Reshaping an antibody against the PLEKHN1 PH domain

A glutamate projects from a helix in the PH domain of human pleckstrin homology domain-containing family N member 1 (PLEKHN1), and both chains of a designed antibody Fv close around it. Every structure here, and every verdict on whether a swap strengthens, weakens or maintains binding, is computed rather than measured.

Target: VVHYAKVQLRFQHSQDVSDCYLELFPAHLYFQAHGSEGLTFQGLLPLTELSVCPLEGSREHAFQITGPLPAPLLVLCPSRAELDRWLYHLEKQTALL

Starting design: VH: QVQLQESGPGLVKPSETLSLTCTVSGFSVSNIILHWVRQAPGKGLEWLGVIDRRGDTYYNTPFTSRLTISVDTSKNQFSLKLSSVTAADTAVYYCARIILNYLLHWGQGTLVTVSS VL: EIVLTQSPDFQSVTPKEKVTITCRASQSVGLLLHWYQQKPDQSPKLLIKHATFLNSGIPSRFSGSGSGTDFTLTINSLEAEDAATYYCQQSQSTLWTFGQGTKLEIK

Folding the sequences together gives this model.
């Protein structure tokens, strides 16, 4: 694992927010999350198929992932520092591919 | 290490087709996306276009009828062709690798002069 | 097409002074605005990504701010090596555009 951290995940058109560990591997991004109704969902996303963008927001430190997903996925970081670390690591691993 | 190297004829006659290649070292072209950018002498940067992983092309509006961007995985190269050139197409041409949403790695650039 | 307008076009500056360059977009680009530095006869170099994120290896005297349509690149204490042309670039649209550039020279 290149980097991992506890984050909150939310699909763009959903009110359902899930706590999970987001894990960065050399060529993939992985998560396994539990929904508010006990549902589990997971993703193993190739870095070459992802688009990553920090989000405008007054109070949140977040970025959006688009790619082979049913909808854009919002990643809510606990701090600006953790957001910076995610963007840094994603750039570095993508550049190594 | 990543290296991008543009190459082309240096001099092209008006009305002919300008052809350039960008050779990629250290990575497979199937794993990266390159954008093409040019800069006329003394002028600013001008985005030309890109070919995505699906093979779809996106060209800057003034170039849609003259520009062709392609990829050759067997030669590990990206190519640019610009038809019907004039003196206004004289520029340094760059290929640059997108990472996330920006151009992180740039080639050295190659000057193409359009002159009779 | 999203037009990016930089200000000023040219500025002659004294070392150690604070320099501010602006970039205005004709429509919102969110945080998808990036800054590049280009020295004579060199390729552009990425300085700031996503409006406010400093690229690795870039000195901390450089910073960026803004979102939406109004963006600023700041050099807090100019050094002689910062004499260059600076470009903003948006990636919000599938048709990418650059600003016209801001040339900084040392007095």

Numbering is sequential along each chain. Antibody residues carry a VH or VL label, and unlabelled residues belong to the target. The glutamate is Glu91, and the site also takes in the helix end around Ala95, Thr48, and a strand and loop from Ser51 to Glu56. Each variant is built on and compared with the current lead, initially the starting design.

The first variant combines VH R97H/L100N with VL G30N/N55R. VH Arg97 hydrogen-bonds to the backbone of Thr94 and Ala95, VH Leu100 rests against Val52 and Glu91, and VL Gly30 and VL Asn55 graze Glu56 and Glu91, respectively. The result is a large predicted loss. The variant cannot be placed reliably, but histidine probably lacks arginine's reach, and asparagine may suit the greasy Val52 poorly.

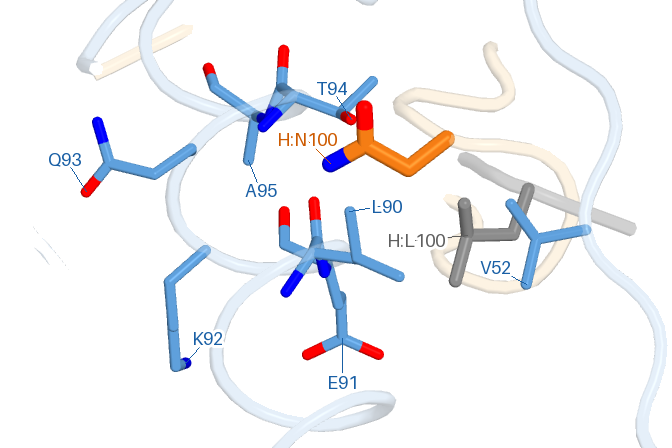
VH L100N overlaid on the earlier pose near Val52 and Glu91, with the old side chain gray, the new one orange and target residues blue. Throughout, dashed lines are the polar contacts of just the one model drawn; only those that persist from model to model count as bonds in the text.

VH F27Y adds a hydroxyl to a CDR-H1 ring lying against Ala95, Leu96 and Leu97. It ranks worse. Its new contacts are uncertain, though a polar tip may be awkward among these nonpolar side chains.

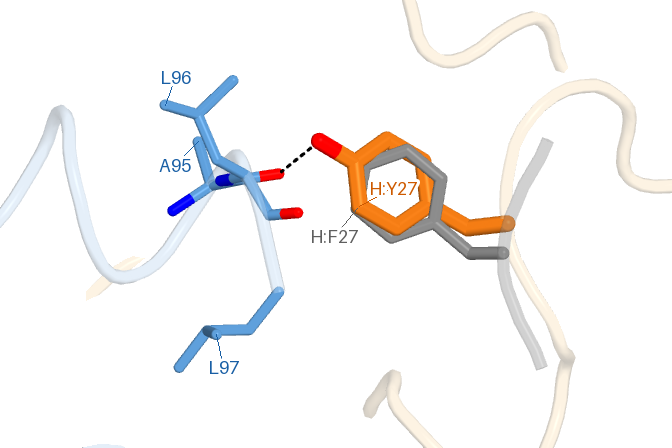
VH F27Y beside Ala95, Leu96 and Leu97.

Next, VH Y102F/L104A joins VL L31N/Q92H. Both VH residues touch Glu91, the tyrosine with a hydrogen bond. VL Leu31 covers Pro54, Leu55 and Glu56, while VL Gln92 has no stable contact. The set is expected to reduce affinity. No dependable structure emerges, but phenylalanine cannot keep that hydrogen bond, and removing the leucines may cost packing.

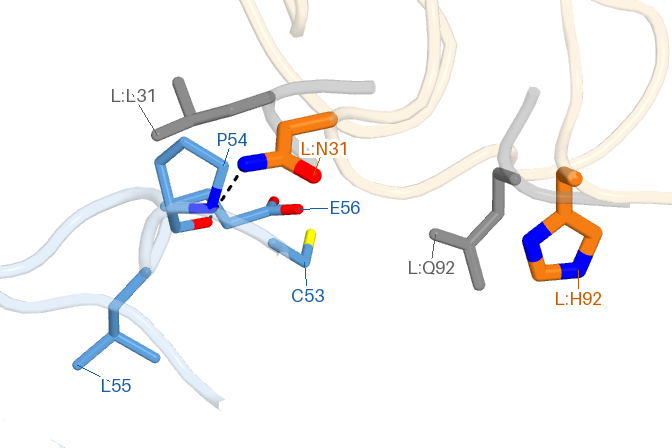
VL L31N/Q92H with the target stretch from Cys53 to Glu56.

VH F27W/R97T/Y102A/L104N replaces the phenylalanine and arginine around Ala95, along with the tyrosine and leucine at Glu91. It is predicted to be severely damaging. The geometry is unresolved, and although shorter side chains probably forfeit the hydrogen bonds to the helix, no single swap can be blamed.

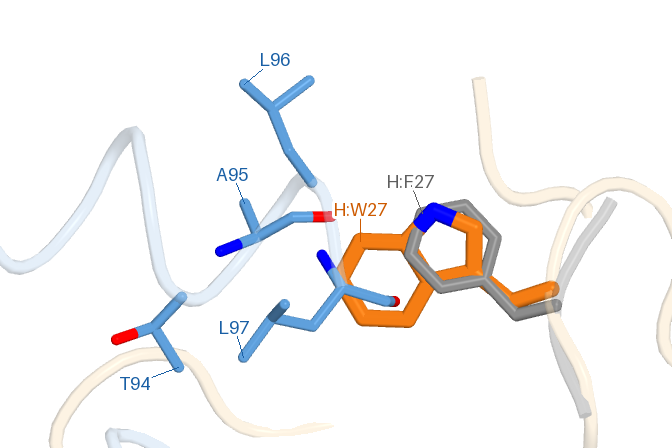
VH F27W overlaid on the earlier pose, near Thr94 through Leu97.

VH N101Q lengthens a CDR-H3 residue that hydrogen-bonds to the Val52 backbone, and its partner VL F53Y alters a CDR-L2 ring touching Pro54, Arg80 and Leu87. The pair ranks worse. With no trustworthy model, either a misplaced amide or an unwelcome hydroxyl could be responsible.

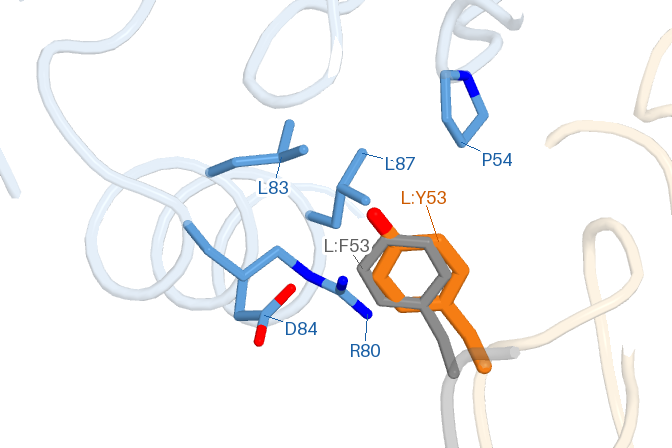
VL F53Y among Pro54, Arg80, Asp84 and Leu87.

In CDR-H2, VH R53S replaces an arginine that leans on Thr48 and hydrogen-bonds to its backbone. This swap alone brings a large predicted loss. The new arrangement is unclear, but serine is probably too short to span the gap.

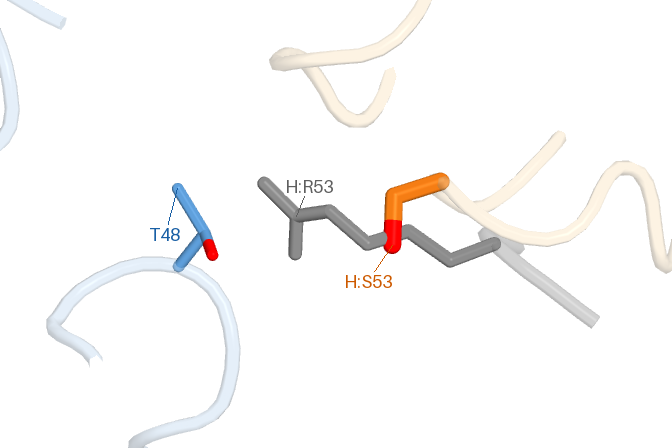
VH R53S overlaid on the earlier pose beside Thr48.

VH N101E with VL L31S changes both the asparagine at Val52 and the leucine over Pro54 to Glu56. The combination is predicted to be damaging. Its contacts cannot be read with confidence, though glutamate brings extra length and charge to the strand, and serine offers Pro54 little nonpolar surface.

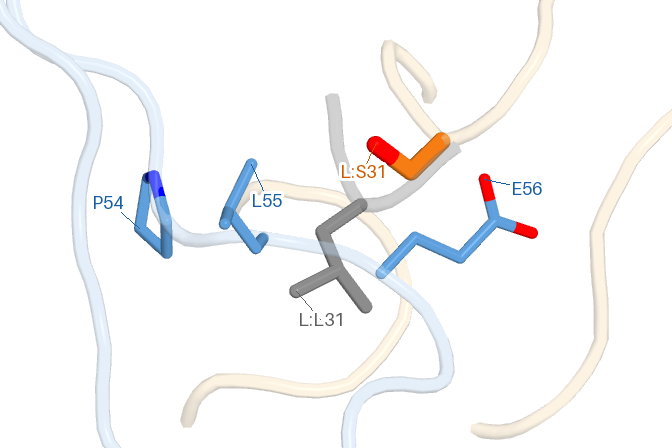
VL L31S beside Pro54, Leu55 and Glu56.

VH I99M changes a CDR-H3 residue seated against Glu91, Thr94 and Ala95. It ranks far worse, with no reliable placement. Both side chains are hydrophobic, so shape is the likely issue: compact, branched isoleucine may fit the helix surface where flexible methionine does not.

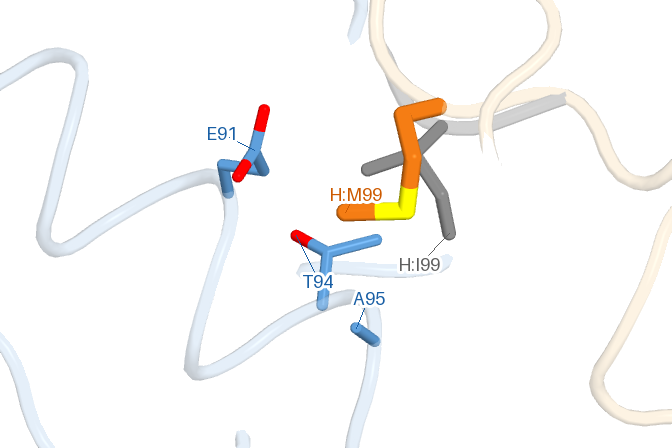
VH I99M overlaid on the earlier pose against Glu91, Thr94 and Ala95.

VH N101Y substitutes an aromatic ring for the amide bonded to the Val52 backbone. Affinity is expected to fall. The structure is uncertain, but glutamine, glutamate and tyrosine are all larger than asparagine, which hints at limited room beside the strand.

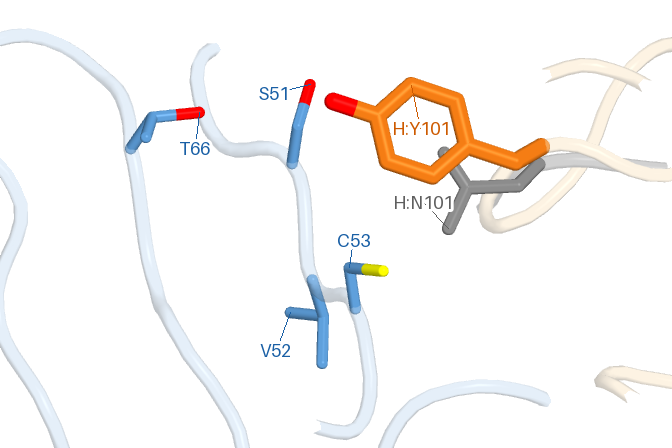
VH N101Y near Ser51, Val52, Cys53 and Thr66.

VH N31D/N101Q puts a charge on a CDR-H1 residue that brushes Thr48 and again lengthens the amide at Val52. The predicted loss is large, and no clear binding mode appears. The earlier variant carrying VH N101Q loses less, so the aspartate may add a penalty, although that variant also differs in VL.

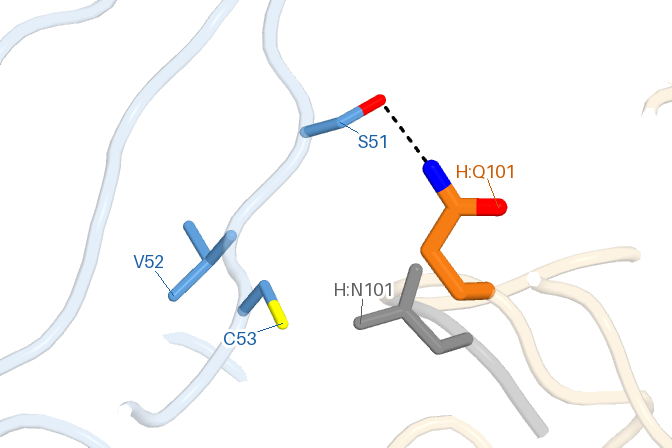
VH N101Q beside Ser51, Val52 and Cys53.

VH L100M comes with VL F53R. The leucine sits between Val52 and Glu91, and the phenylalanine meets Pro54, Arg80 and Leu87. This variant ranks better and becomes the current lead. VH Met100 keeps the old contacts and also reaches Leu87, while VL Arg53 retains only Leu87. VH Asn101 loses its hydrogen bond, which therefore seems dispensable, and VL Leu31 slips off Leu55. Methionine may fill the space between strand and helix better, and arginine may suit the nearby acidic Asp84, but their effects cannot be separated.

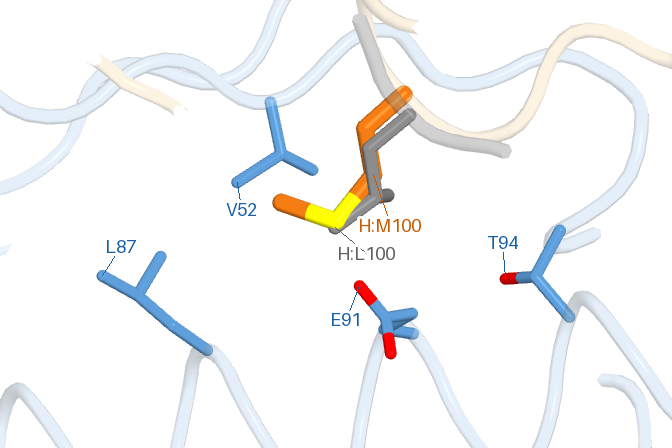
VH L100M among Val52, Leu87, Glu91 and Thr94.

VL L32N makes a CDR-L1 residue touching Cys53 polar. It gives a predicted gain and is carried forward. The asparagine still touches Cys53, and elsewhere VH Arg53 picks up Glu49. A small settling of the interface is possible, but the contacts do not clearly explain the gain.

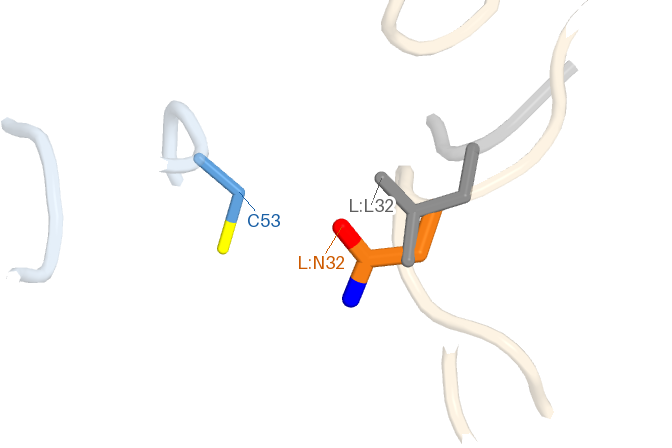
VL L32N beside Cys53.

VH F27L trims the ring lying on Ala95, Leu96 and Leu97, while VL L95P changes a CDR-L3 residue with no lasting target contact. Together they rank far worse. No firm structure is available, so either lost packing at the helix end or a loop distorted by proline could be the cause.

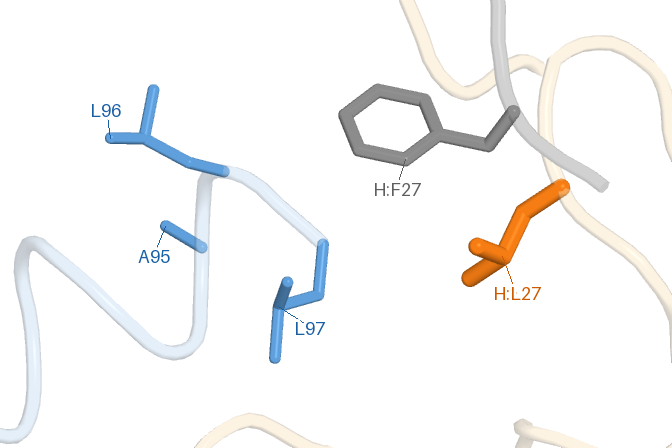
VH F27L near Ala95, Leu96 and Leu97.

Another variant joins VH F27L/Y102I to VL L31T/N55Q. Besides the same ring, it replaces the tyrosine bonded to Glu91, the leucine on Pro54 and Glu56, and the asparagine skimming Glu91. It is expected to reduce affinity sharply. Its placement is doubtful, but isoleucine's side chain cannot hydrogen-bond to Glu91, a plausible part of the loss.

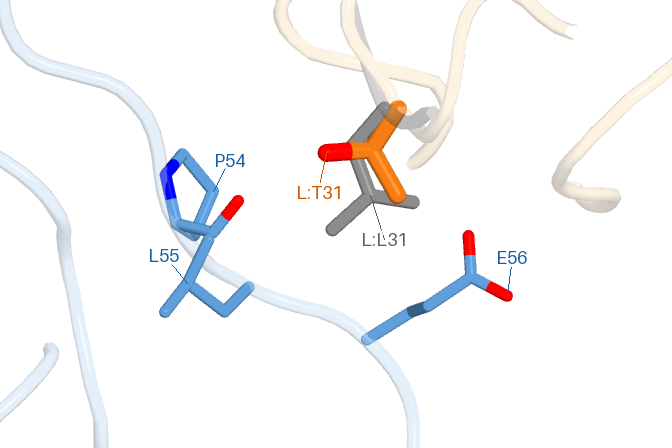
VL L31T overlaid on the earlier pose near Pro54, Leu55 and Glu56.

VL T52S removes a methyl group from a CDR-L2 residue that makes no consistent contact. It is predicted to be tolerated, ranking about level, and the current lead stays. The serine likewise stays off the target, and VL Ser67 loses a hydrogen bond to Glu56 at little apparent cost.

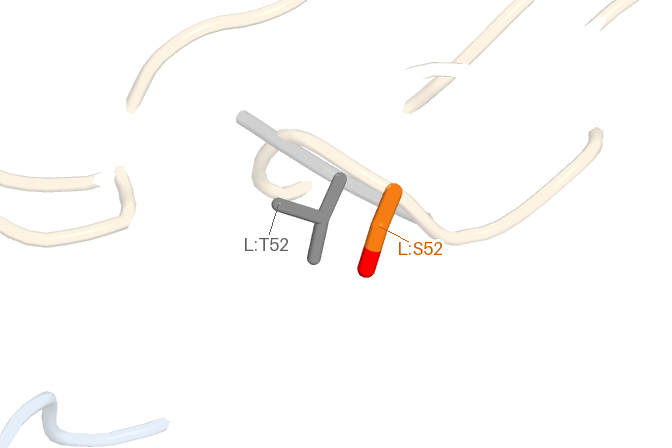
VL T52S, with no target residue close enough to draw.

VH F27L/I98E/L103F is paired with VL T52S. Of the old residues, only VH Phe27 steadily touches the target, at Ala95 through Leu97. The set is predicted to be advantageous and becomes the current lead. VH Leu27 touches just Leu97, and VH Asn31 gains a hydrogen bond to that residue's backbone. VL Ser52 grazes Arg80, and VH Arg53 lets go of Glu49. VH Glu98 and VH Phe103 make no stable target contact, so they may act by shaping CDR-H3. Since VH F27L also appears in heavy predicted losses, the accompanying swaps probably decide how such variants fare.

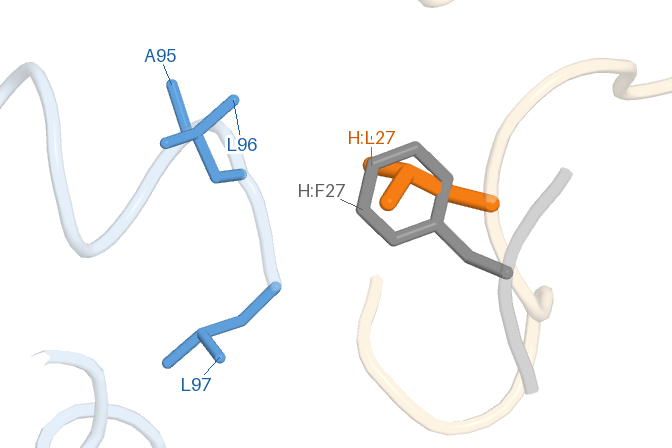
VH F27L with Ala95, Leu96 and Leu97.

VH S30T with VL T94S makes conservative changes in CDR-H1 and CDR-L3, where neither residue holds a target contact. The ranking is essentially unchanged, and the swaps are not kept. The new side chains also stay clear of the target, which probably explains the neutral result.

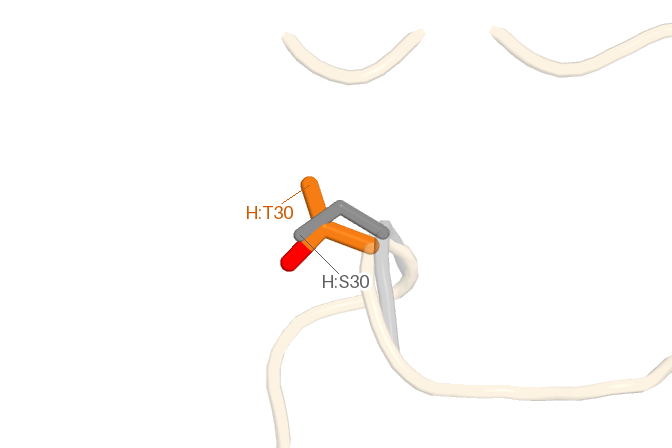
VH S30T, with no target residue near enough to show.

The best design overall carries VH F27L/I98E/L100M/L103F and VL L32N/T52S/F53R. It ranks far better than the start, with moderate confidence in its modelled interface. In that model VH Met100 also reaches Leu90, and VL Arg53 forms a salt bridge with Asp84.

Final design: VH: QVQLQESGPGLVKPSETLSLTCTVSGLSVSNIILHWVRQAPGKGLEWLGVIDRRGDTYYNTPFTSRLTISVDTSKNQFSLKLSSVTAADTAVYYCAREIMNYFLHWGQGTLVTVSS VL: EIVLTQSPDFQSVTPKEKVTITCRASQSVGLNLHWYQQKPDQSPKLLIKHASRLNSGIPSRFSGSGSGTDFTLTINSLEAEDAATYYCQQSQSTLWTFGQGTKLEIK

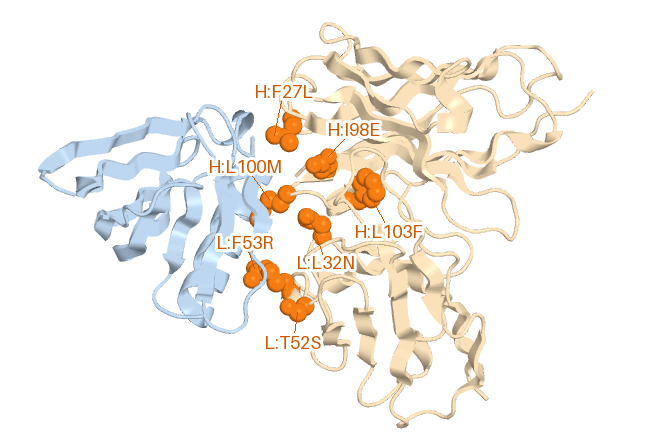
The whole final complex, with the target pale blue, the antibody pale orange and side chains that differ from the start as orange spheres.

The predictions favor a binder that surrounds Glu91 with a hydrogen-bond donor at VH Tyr102, a positive charge at VL Lys49, and nonpolar packing from branched VH Ile99 and VH Leu104. They favor long arginines at VH 53 and VH 97 to reach the backbone at Thr48 and the helix end. The best model adds a flexible hydrophobic residue at VH 100 between strand and helix, a cation at VL 53 facing Asp84, and VL Leu31 and VL His50 over Pro54. Asparagine is preferred to leucine at VL 32.

The clearest things to avoid are shortening VH Arg53, exchanging VH Ile99 for methionine, and placing tyrosine at VH 27 or VH 101. Removing the VH Tyr102 hydroxyl or making VL Leu31 polar also accompanies predicted losses, though that evidence comes only from combined swaps.